# Side-chain swaps in a nanobody against a MerR-type protein

The target was an HTH merR-type domain-containing protein from Polyangiaceae.

Target sequence: MYYAGNATKITGLSYRQLDNVVRNRLLQPSRGAAHGRGTVRGFSERDLIALRLVKELLDAGHRLSPFMHMIRYVQHGRGLPPLDQLDGKVLVSNGREAHVVDGAKMNLSGTLQTRRMLHVVDLGAAAGHVHHRIQQVARKPK

Starting nanobody sequence: DVQLQASGGGSVQAGGSLRLSCVASQNVSEFYYLGWYRQVPGSQRERVALIYGDKTRYAGSVEGRFTISRDNAKNSIYLQMNNLKPEDSAVYYCRAKGERVYWGQGTQVTVSS

Predicted complex (target, then binder):
């Protein structure tokens, strides 16, 4: 589990951005660790990947509300592959459902037959960024 | 821009070994994923081996025979290929992915029965 100070370092969100997202209930940290006392809350690695997507959306000038289904799917979706198998995976959403597909096997023509608009996110890049930063934070003295 | 230079391919008899090398123009420790892929003409490029943090993963068809490694001091990744089979014949490509994806030019491996 990761606390706010390290969450900002890992995701690239400013403390103000992270606080804003949490206070406005756009994303909540997962429950506190399995220590059984509920006063301390931390971010899981899935939460950090979701927050990395938030960072990227904010940097691109997007409002978050159209993307919240995808963000919550990354946090809690049952179909998410193991986090070490996300390279090459993309997250595809029509705003109501989200699915992880192999980017090399994605059939855009068939997908568009049932949908006019899709959100497509390089899930592997977001997960890779988070994992890379976790290792950097773990290596620092202190 | 990142350049990847792959080498070490060649022809070998079945049961033999080869070691592929890939030299990057910048520090390989900066990438999220390092890997080797292979392609037979007419087929999709398939992942053979991956480094992800401290972990490695292999395609089932090569597990136990191939070993991926890296040397950060030399900005290089390697693929040690042992007990080669004719079905391992392909062009092998190294790949480095950070925010962007970079590919090497490929090196041919040919395994004769």
């Amino acid at each position: 589990m990761y606390y706010a100070g390290n969450a900002t370092k890992i995701t690239g969100l400013s403390y103000r951005q992270l606080d804003n997202v949490v206070r406005n209930r756009l994303l909540q940290p997962s429950r506190g660790a399995a220590h059984g006392r509920g006063t301390v809350r931390g971010f899981s690695e899935r939460d950090l990947i979701a927050l990395r997507l938030v960072k990227e959306l904010l940097d691109a000038g997007h409002r978050l509300s159209p993307f919240m289904h995808m963000i919550r799917y990354v946090q809690h979706g049952r179909g998410l592959p193991p986090l070490d198998q996300l390279d090459g995976k993309v997250l595809v959403s029509n705003g109501r459902e989200a699915h992880v597909v192999d980017g090399a096997k994605m059939n855009l023509s068939g997908t568009l037959q049932t949908r006019r608009m899709l959100h497509v996110v390089d899930l592997g890049a977001a997960a890779g960024h988070v994992h890379h930063r976790i290792q950097q934070v773990a290596r620092k003295p202190k | 821009d990142v350049q990847l230079q792959a080498s070490g391919g060649g022809s070998v008899q079945a049961g033999g070994s080869l070691r592929l090398s890939c030299v990057a123009s910048q520090n390989v420790s900066e990438f999220y994923y390092l890997g080797w892929y292979r392609q037979v003409p007419g087929s999709q490029r398939e992942r053979v081996a991956l480094i992800y943090g401290d972990k490695t993963r292999y395609a089932g068809s090569v597990e136990g025979r191939f070993t991926i490694s890296r040397d950060n001091a030399k900005n290089s990744i390697y693929l040690q290929m042992n007990n080669l089979k004719p079905e391992d014949s392909a062009v092998y490509y190294c790949r480095a992915k950070g925010e962007r994806v970079y590919w090497g030019q490929g090196t041919q491996v040919t395994v004769s029965s």

All structures and changes in binding were predicted by computer, with nothing measured at the bench.

1. The first variant, p.Glu30Pro/p.Asp54Leu, changed two binder residues at the edge of the interface: Glu30 in CDR1 grazed target His132, and Asp54 in CDR2 grazed target Gln135. The predicted effect was negative, so the starting design remained the running best. The variant could not be placed reliably on the target. Proline may have strained the loop, or leucine may have been poorly suited to an exposed site.

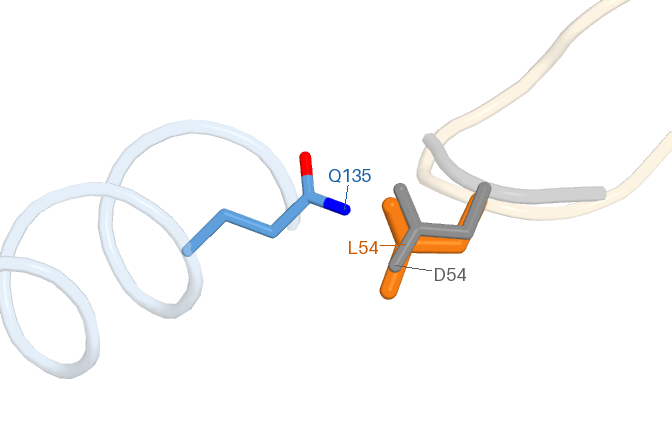
The p.Asp54Leu swap near target Gln135, overlaid on the earlier pose, with the old side chain gray, the new one orange and target residues blue. In every panel, a dashed line is a polar contact in that particular model; a bond that most other predictions lack is treated as absent in the text.

2. In p.Tyr52Phe/p.Arg57Thr, both swaps fell in CDR2. Tyr52 had hydrogen-bonded to the backbone of target Leu83 and rested against Asp84 and His131, while Arg57 had formed a salt bridge with target Asp84 and touched Gln85. The pair was predicted to be harmless but was not kept. Phe52 preserved the ring contacts without the hydrogen bond, and Thr57 made no lasting contact, suggesting that these polar links were dispensable here.

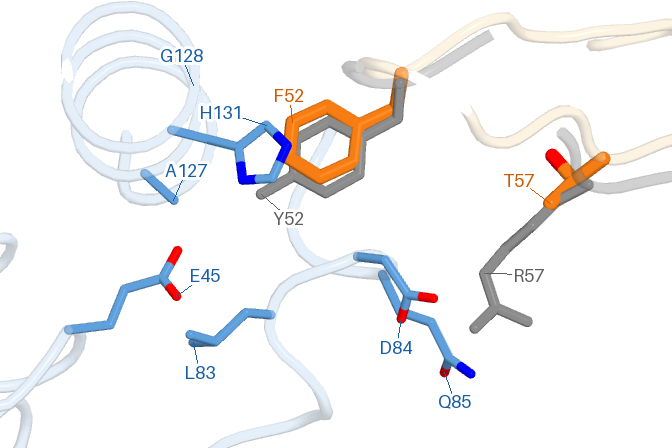
The p.Tyr52Phe/p.Arg57Thr swaps with target Leu83, Asp84, Gln85 and His131.

3. The swap p.Lys97Arg replaced a CDR3 lysine that paired with target Asp122 and lay against Ala125. Predicted binding was essentially unchanged, and lysine stayed. Arginine held both contacts, and its broader charged group also bridged to target Asp87. Binder Arg47 and Arg95 already paired with that aspartate, so a third partner may have added little.

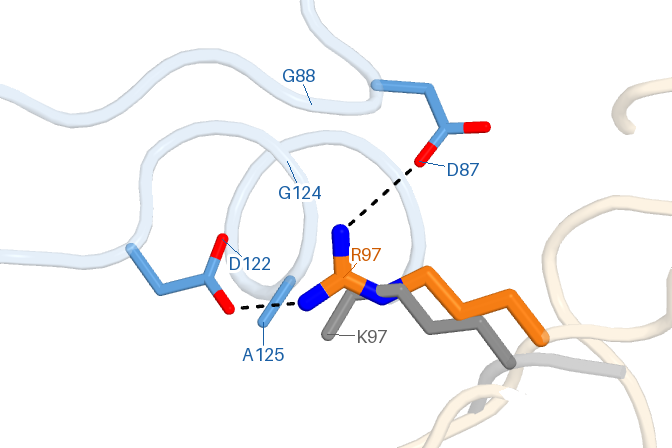
The p.Lys97Arg swap with target Asp87, Asp122 and Ala125.

4. With p.Tyr52Ala, the binder gave up the ring that met target Asp84 and His131, along with its hydrogen bond to Leu83. The predicted effect was neutral, leaving the running best as it was. Ala52 had no stable partner on the target, which implied that the tyrosine contributed less than its contacts suggested.

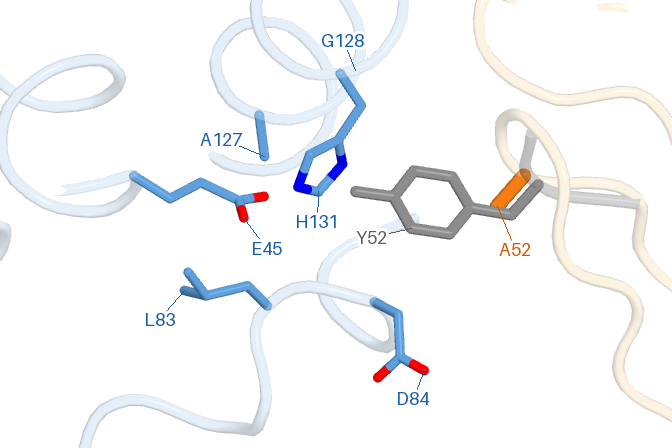
The p.Tyr52Ala swap with target Leu83, Asp84 and His131.

5. Next, p.Tyr52Gly removed the same side chain entirely from its place beside target Leu83, Asp84 and His131. This was predicted to weaken binding and was dropped. No dependable model of the complex emerged. Since alanine had been tolerated, the likelier cause was glycine's backbone freedom loosening CDR2, rather than the missing ring.

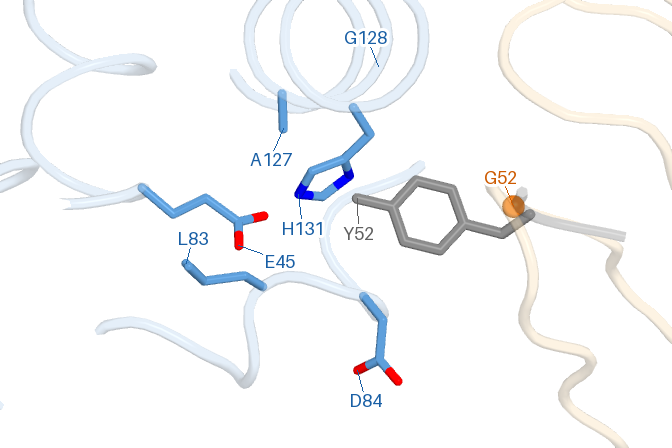
The p.Tyr52Gly swap with target Leu83, Asp84 and His131.

6. The swap p.Gly98Asn added a side chain at a CDR3 position with no consistent target contact. It was predicted to be helpful, and the variant became the running best. Asn98 only brushed target Ala125, too little to explain the gain. Replacing a flexible glycine may have steadied the loop.

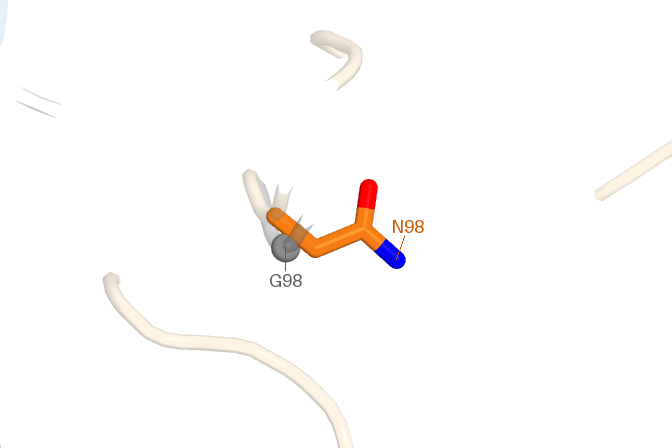
The p.Gly98Asn swap, with no target residue near enough to be drawn.

7. Variant p.Tyr33Arg/p.Asp54Asn altered two loops. In CDR1, Tyr33 had lain across target Asp87, Gly124 and Gly128 and hydrogen-bonded to the Gly124 backbone; Asp54 had skimmed target His131 and Gln135. The predicted effect was strongly negative, and both swaps were discarded. No trustworthy binding arrangement was found. Glycines leave a flat patch on a helix that suits an aromatic ring, so losing Tyr33 was a plausible cause, although neither swap was tested alone.

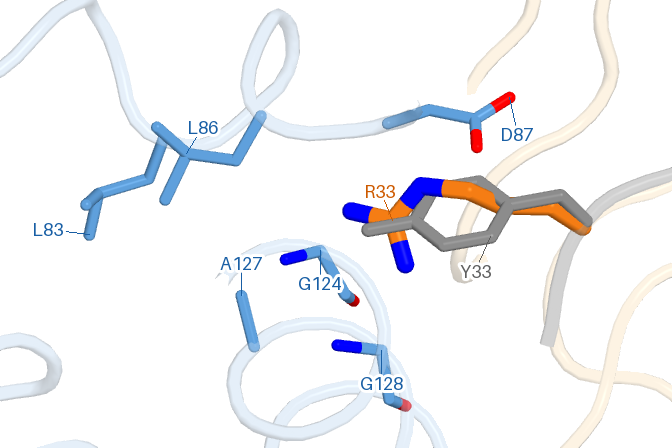
The p.Tyr33Arg swap, overlaid on the earlier pose, with target Asp87, Gly124 and Gly128.

8. In p.Gly53Phe, a large ring replaced a CDR2 glycine that scarcely reached target His131 and Gln135. The swap was predicted to strengthen binding and was carried forward. Phe53 settled against target His131, His132 and Gln135, probably covering helix surface that glycine had left open. Binder Lys55 gained a salt bridge to target Asp84, and binder Glu99 a hydrogen bond to His129. Meanwhile, binder Tyr52 let go of target Leu83 and His131, and Tyr33 lost contact with target Gly128.

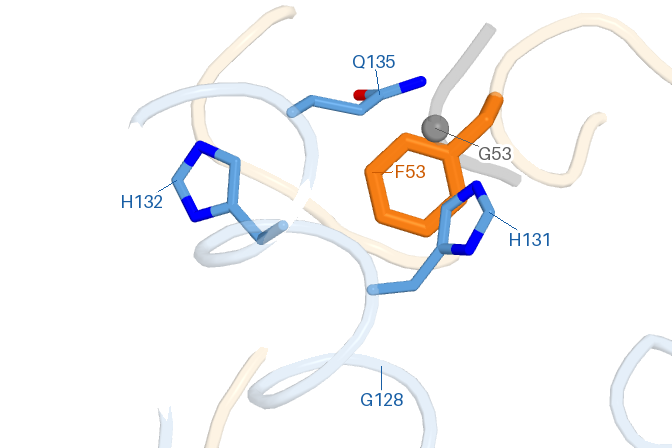
The p.Gly53Phe swap with target His131, His132 and Gln135.

9. Two earlier swaps returned together in p.Tyr52Ala/p.Lys97Arg. By now Tyr52 touched only target Asp84, and Lys97 paired with target Asp122. The predicted effect was positive, and both entered the running best. Arg97 bridged target Asp87 and Asp122 and touched Ala125, while Ala52 hardly reached Asp84. Binder Phe53 traded target His132 for Leu83, and Tyr33 regained target Gly128, adding a hydrogen bond to its backbone. Each swap had been neutral in the starting design. Alanine may now have made room for Phe53, but the gain could not be assigned to either alone.

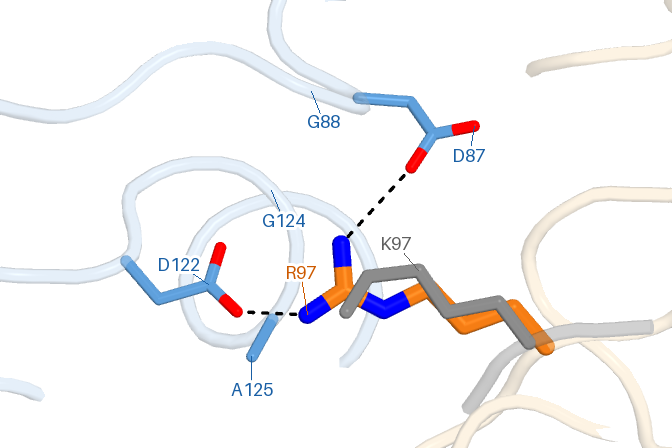
The p.Lys97Arg swap with target Asp87, Asp122, Gly124 and Ala125.

10. The swap p.Phe53Trp enlarged the binder ring that sat among target Leu83, Asp84, Ala127 and His131. It was predicted to be harmful, so phenylalanine stayed. Tryptophan touched the same residues, and the contacts therefore did not account for the loss. The larger ring perhaps fitted the site less comfortably.

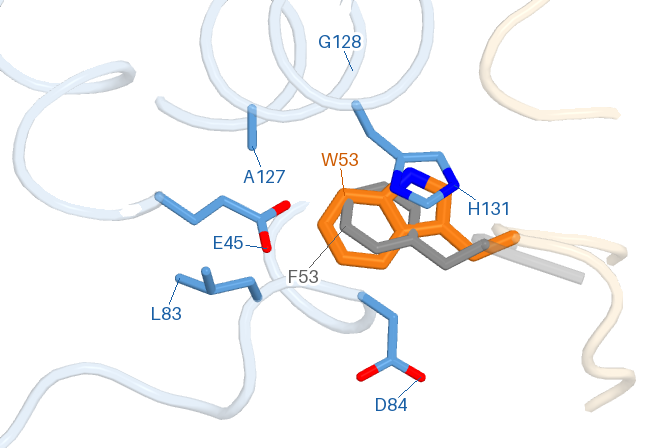
The p.Phe53Trp swap with target Leu83, Asp84, Ala127 and His131.

11. Variant p.Tyr32Thr/p.Leu50Gln changed a CDR1 tyrosine that covered target Gly128, His129 and His132, with a hydrogen bond to His129, and a CDR2 leucine in glancing contact with target Asp87. Together the swaps were predicted to strengthen binding, and both were kept. Thr32 hydrogen-bonded to the target backbone at Gly128 and His132 and pressed against Gly128 and His131. Gln50 hydrogen-bonded to target Asp87, and binder Glu30 now engaged target His132. The shorter threonine may have let CDR1 approach the helix, while glutamine offered the aspartate a polar partner. Their contributions were not separated.

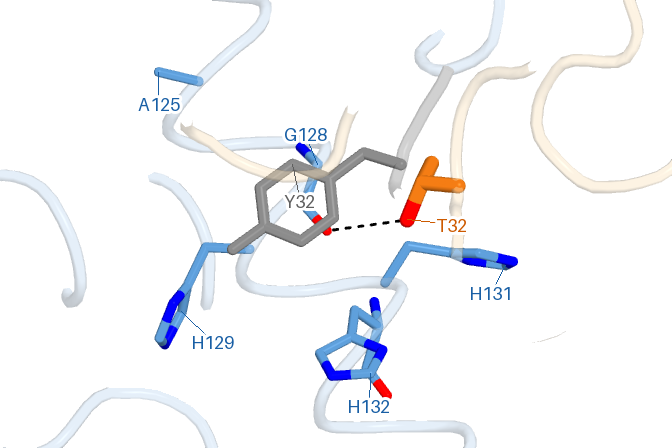
The p.Tyr32Thr swap with target Gly128, His129, His131 and His132.

12. The swap p.Asn98Ser shortened a CDR3 residue that by this stage lay against target His132 and hydrogen-bonded to it. The predicted effect was negative, and asparagine was retained. Serine still touched the histidine but lost the bond, probably for lack of reach. Binder Thr32 and Tyr33 also lost their hydrogen bonds to the target backbone at His132 and Gly128, and Glu99 lost a salt bridge to target Arg52.

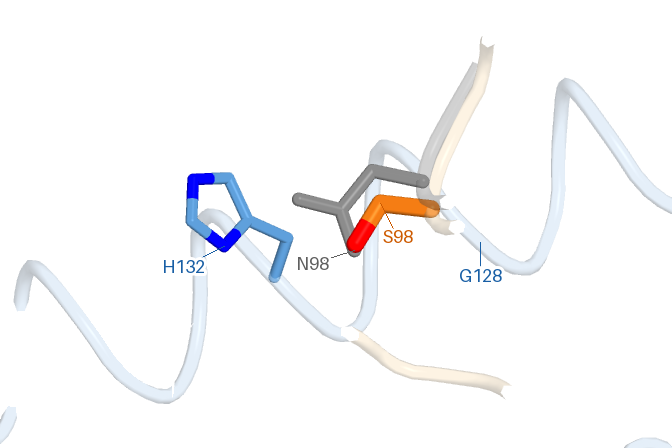
The p.Asn98Ser swap with target Gly128 and His132.

13. In p.Ala52Asn/p.Asp54Tyr, larger side chains replaced two CDR2 residues that only lightly touched target Asp84 and Gln135, respectively. The pair was predicted to weaken binding greatly and was set aside. Asn52 gained a hydrogen bond to the backbone of target Asp84, but Tyr54 found no steady partner, and binder Thr32, Tyr33 and Gln50 all lost hydrogen bonds. A local gain had apparently come at the expense of the wider fit, though either swap could have been responsible.

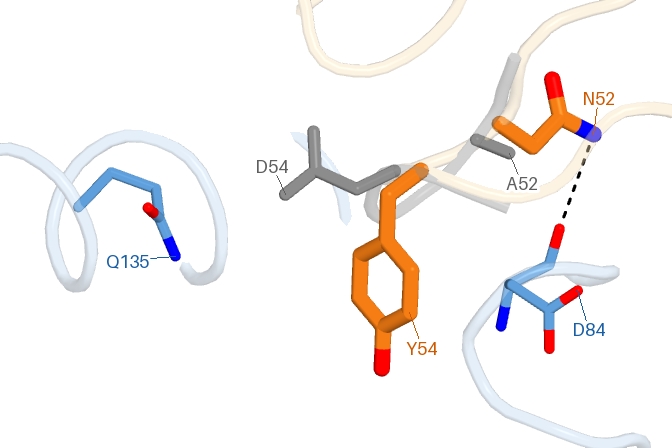
The p.Ala52Asn/p.Asp54Tyr swaps with target Asp84 and Gln135.

14. With p.Asn98Asp, the binder amide that hydrogen-bonded to target His132 became a carboxylate of similar size. The swap was predicted to be very harmful and was not kept. Aspartate stayed against the histidine without bonding to it, and binder Thr32 and Tyr33 lost the same bonds as with serine. The position seemed to need both asparagine's reach and its hydrogen-bond donor, with negative charge possibly adding a further cost.

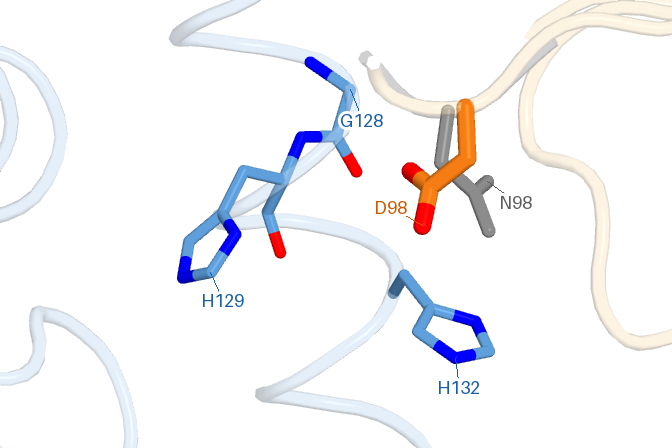
The p.Asn98Asp swap with target Gly128, His129 and His132.

15. The swap p.Glu99Tyr replaced a CDR3 glutamate that paired with target Arg52, touched Ala125 and hydrogen-bonded to His129, but also sat near the like-charged target Glu56. Little change in binding was predicted, and glutamate remained. Tyrosine rested on target Glu56, Ala125 and His129. Relief from repulsion may have roughly offset the lost salt bridge and hydrogen bonding.

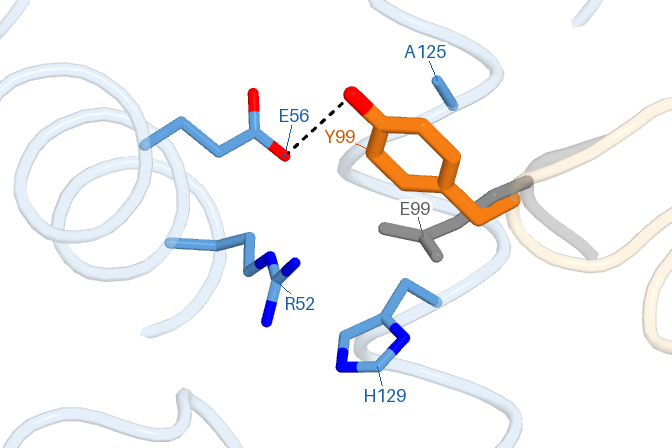
The p.Glu99Tyr swap with target Arg52, Glu56, Ala125 and His129.

16. Variant p.Glu30Asn/p.Lys55Leu removed two binder charges. Glu30 had leaned on target His132 and made a backbone hydrogen bond with it, while Lys55 in CDR2 now only grazed target Asp84. The swaps were predicted to be harmless but were not adopted. Asn30 kept the hydrogen bond, Leu55 lay against target Asp84, and binder Ser29 gained a backbone hydrogen bond to target Arg139. Neither charge appeared essential, perhaps because one link ran through the backbone and the other was already faint.

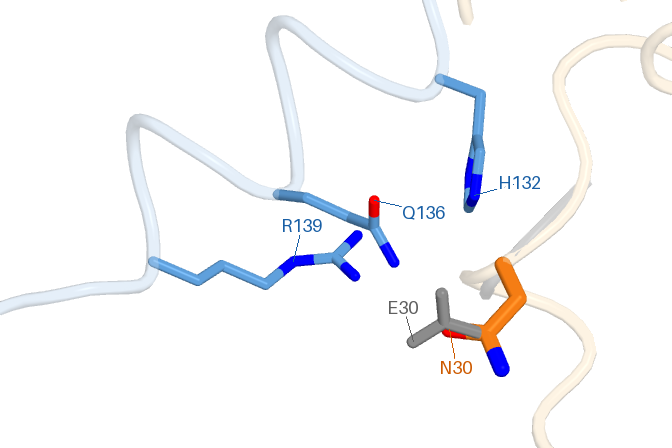
The p.Glu30Asn swap with target His132, Gln136 and Arg139.

The best design overall was variant 11, which carried p.Tyr32Thr/p.Leu50Gln/p.Tyr52Ala/p.Gly53Phe/p.Lys97Arg/p.Gly98Asn. It was predicted to bind far better than the starting design, and its interface was modelled with confidence.

Final nanobody sequence: DVQLQASGGGSVQAGGSLRLSCVASQNVSEFTYLGWYRQVPGSQRERVAQIAFDKTRYAGSVEGRFTISRDNAKNSIYLQMNNLKPEDSAVYYCRARNERVYWGQGTQVTVSS

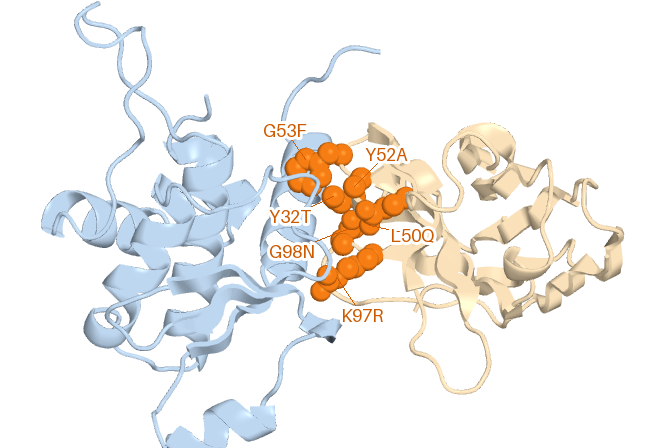
The whole final complex, with the target pale blue, the binder pale orange and side chains that differ from the start as orange spheres.

The predictions favored a binder that met the target's aspartates with positive or polar side chains. Binder Arg47, Arg95, Arg97 and Gln50 surrounded target Asp87, and Arg97 also reached target Asp122. Along the target helix from Gly124 to His132, they favored close fit and hydrogen bonds: binder Tyr33 over the glycines, a small polar Thr32 against the backbone, and the neutral amide of Asn98 at target His132. Binder position 53 did best with phenylalanine, which ended up between target Leu83, Asp84 and His131, with a small Ala52 beside it on the binder. Binder positions 30, 55, 57 and 99 tolerated some change.

The binder swaps to avoid, by the same predictions, were glycine at 52, tryptophan at 53, and serine or especially aspartate at 98. Proline at 30, arginine at 33 and asparagine at 52 were also suspect, but each came with a replacement of Asp54, whose loss may itself have mattered.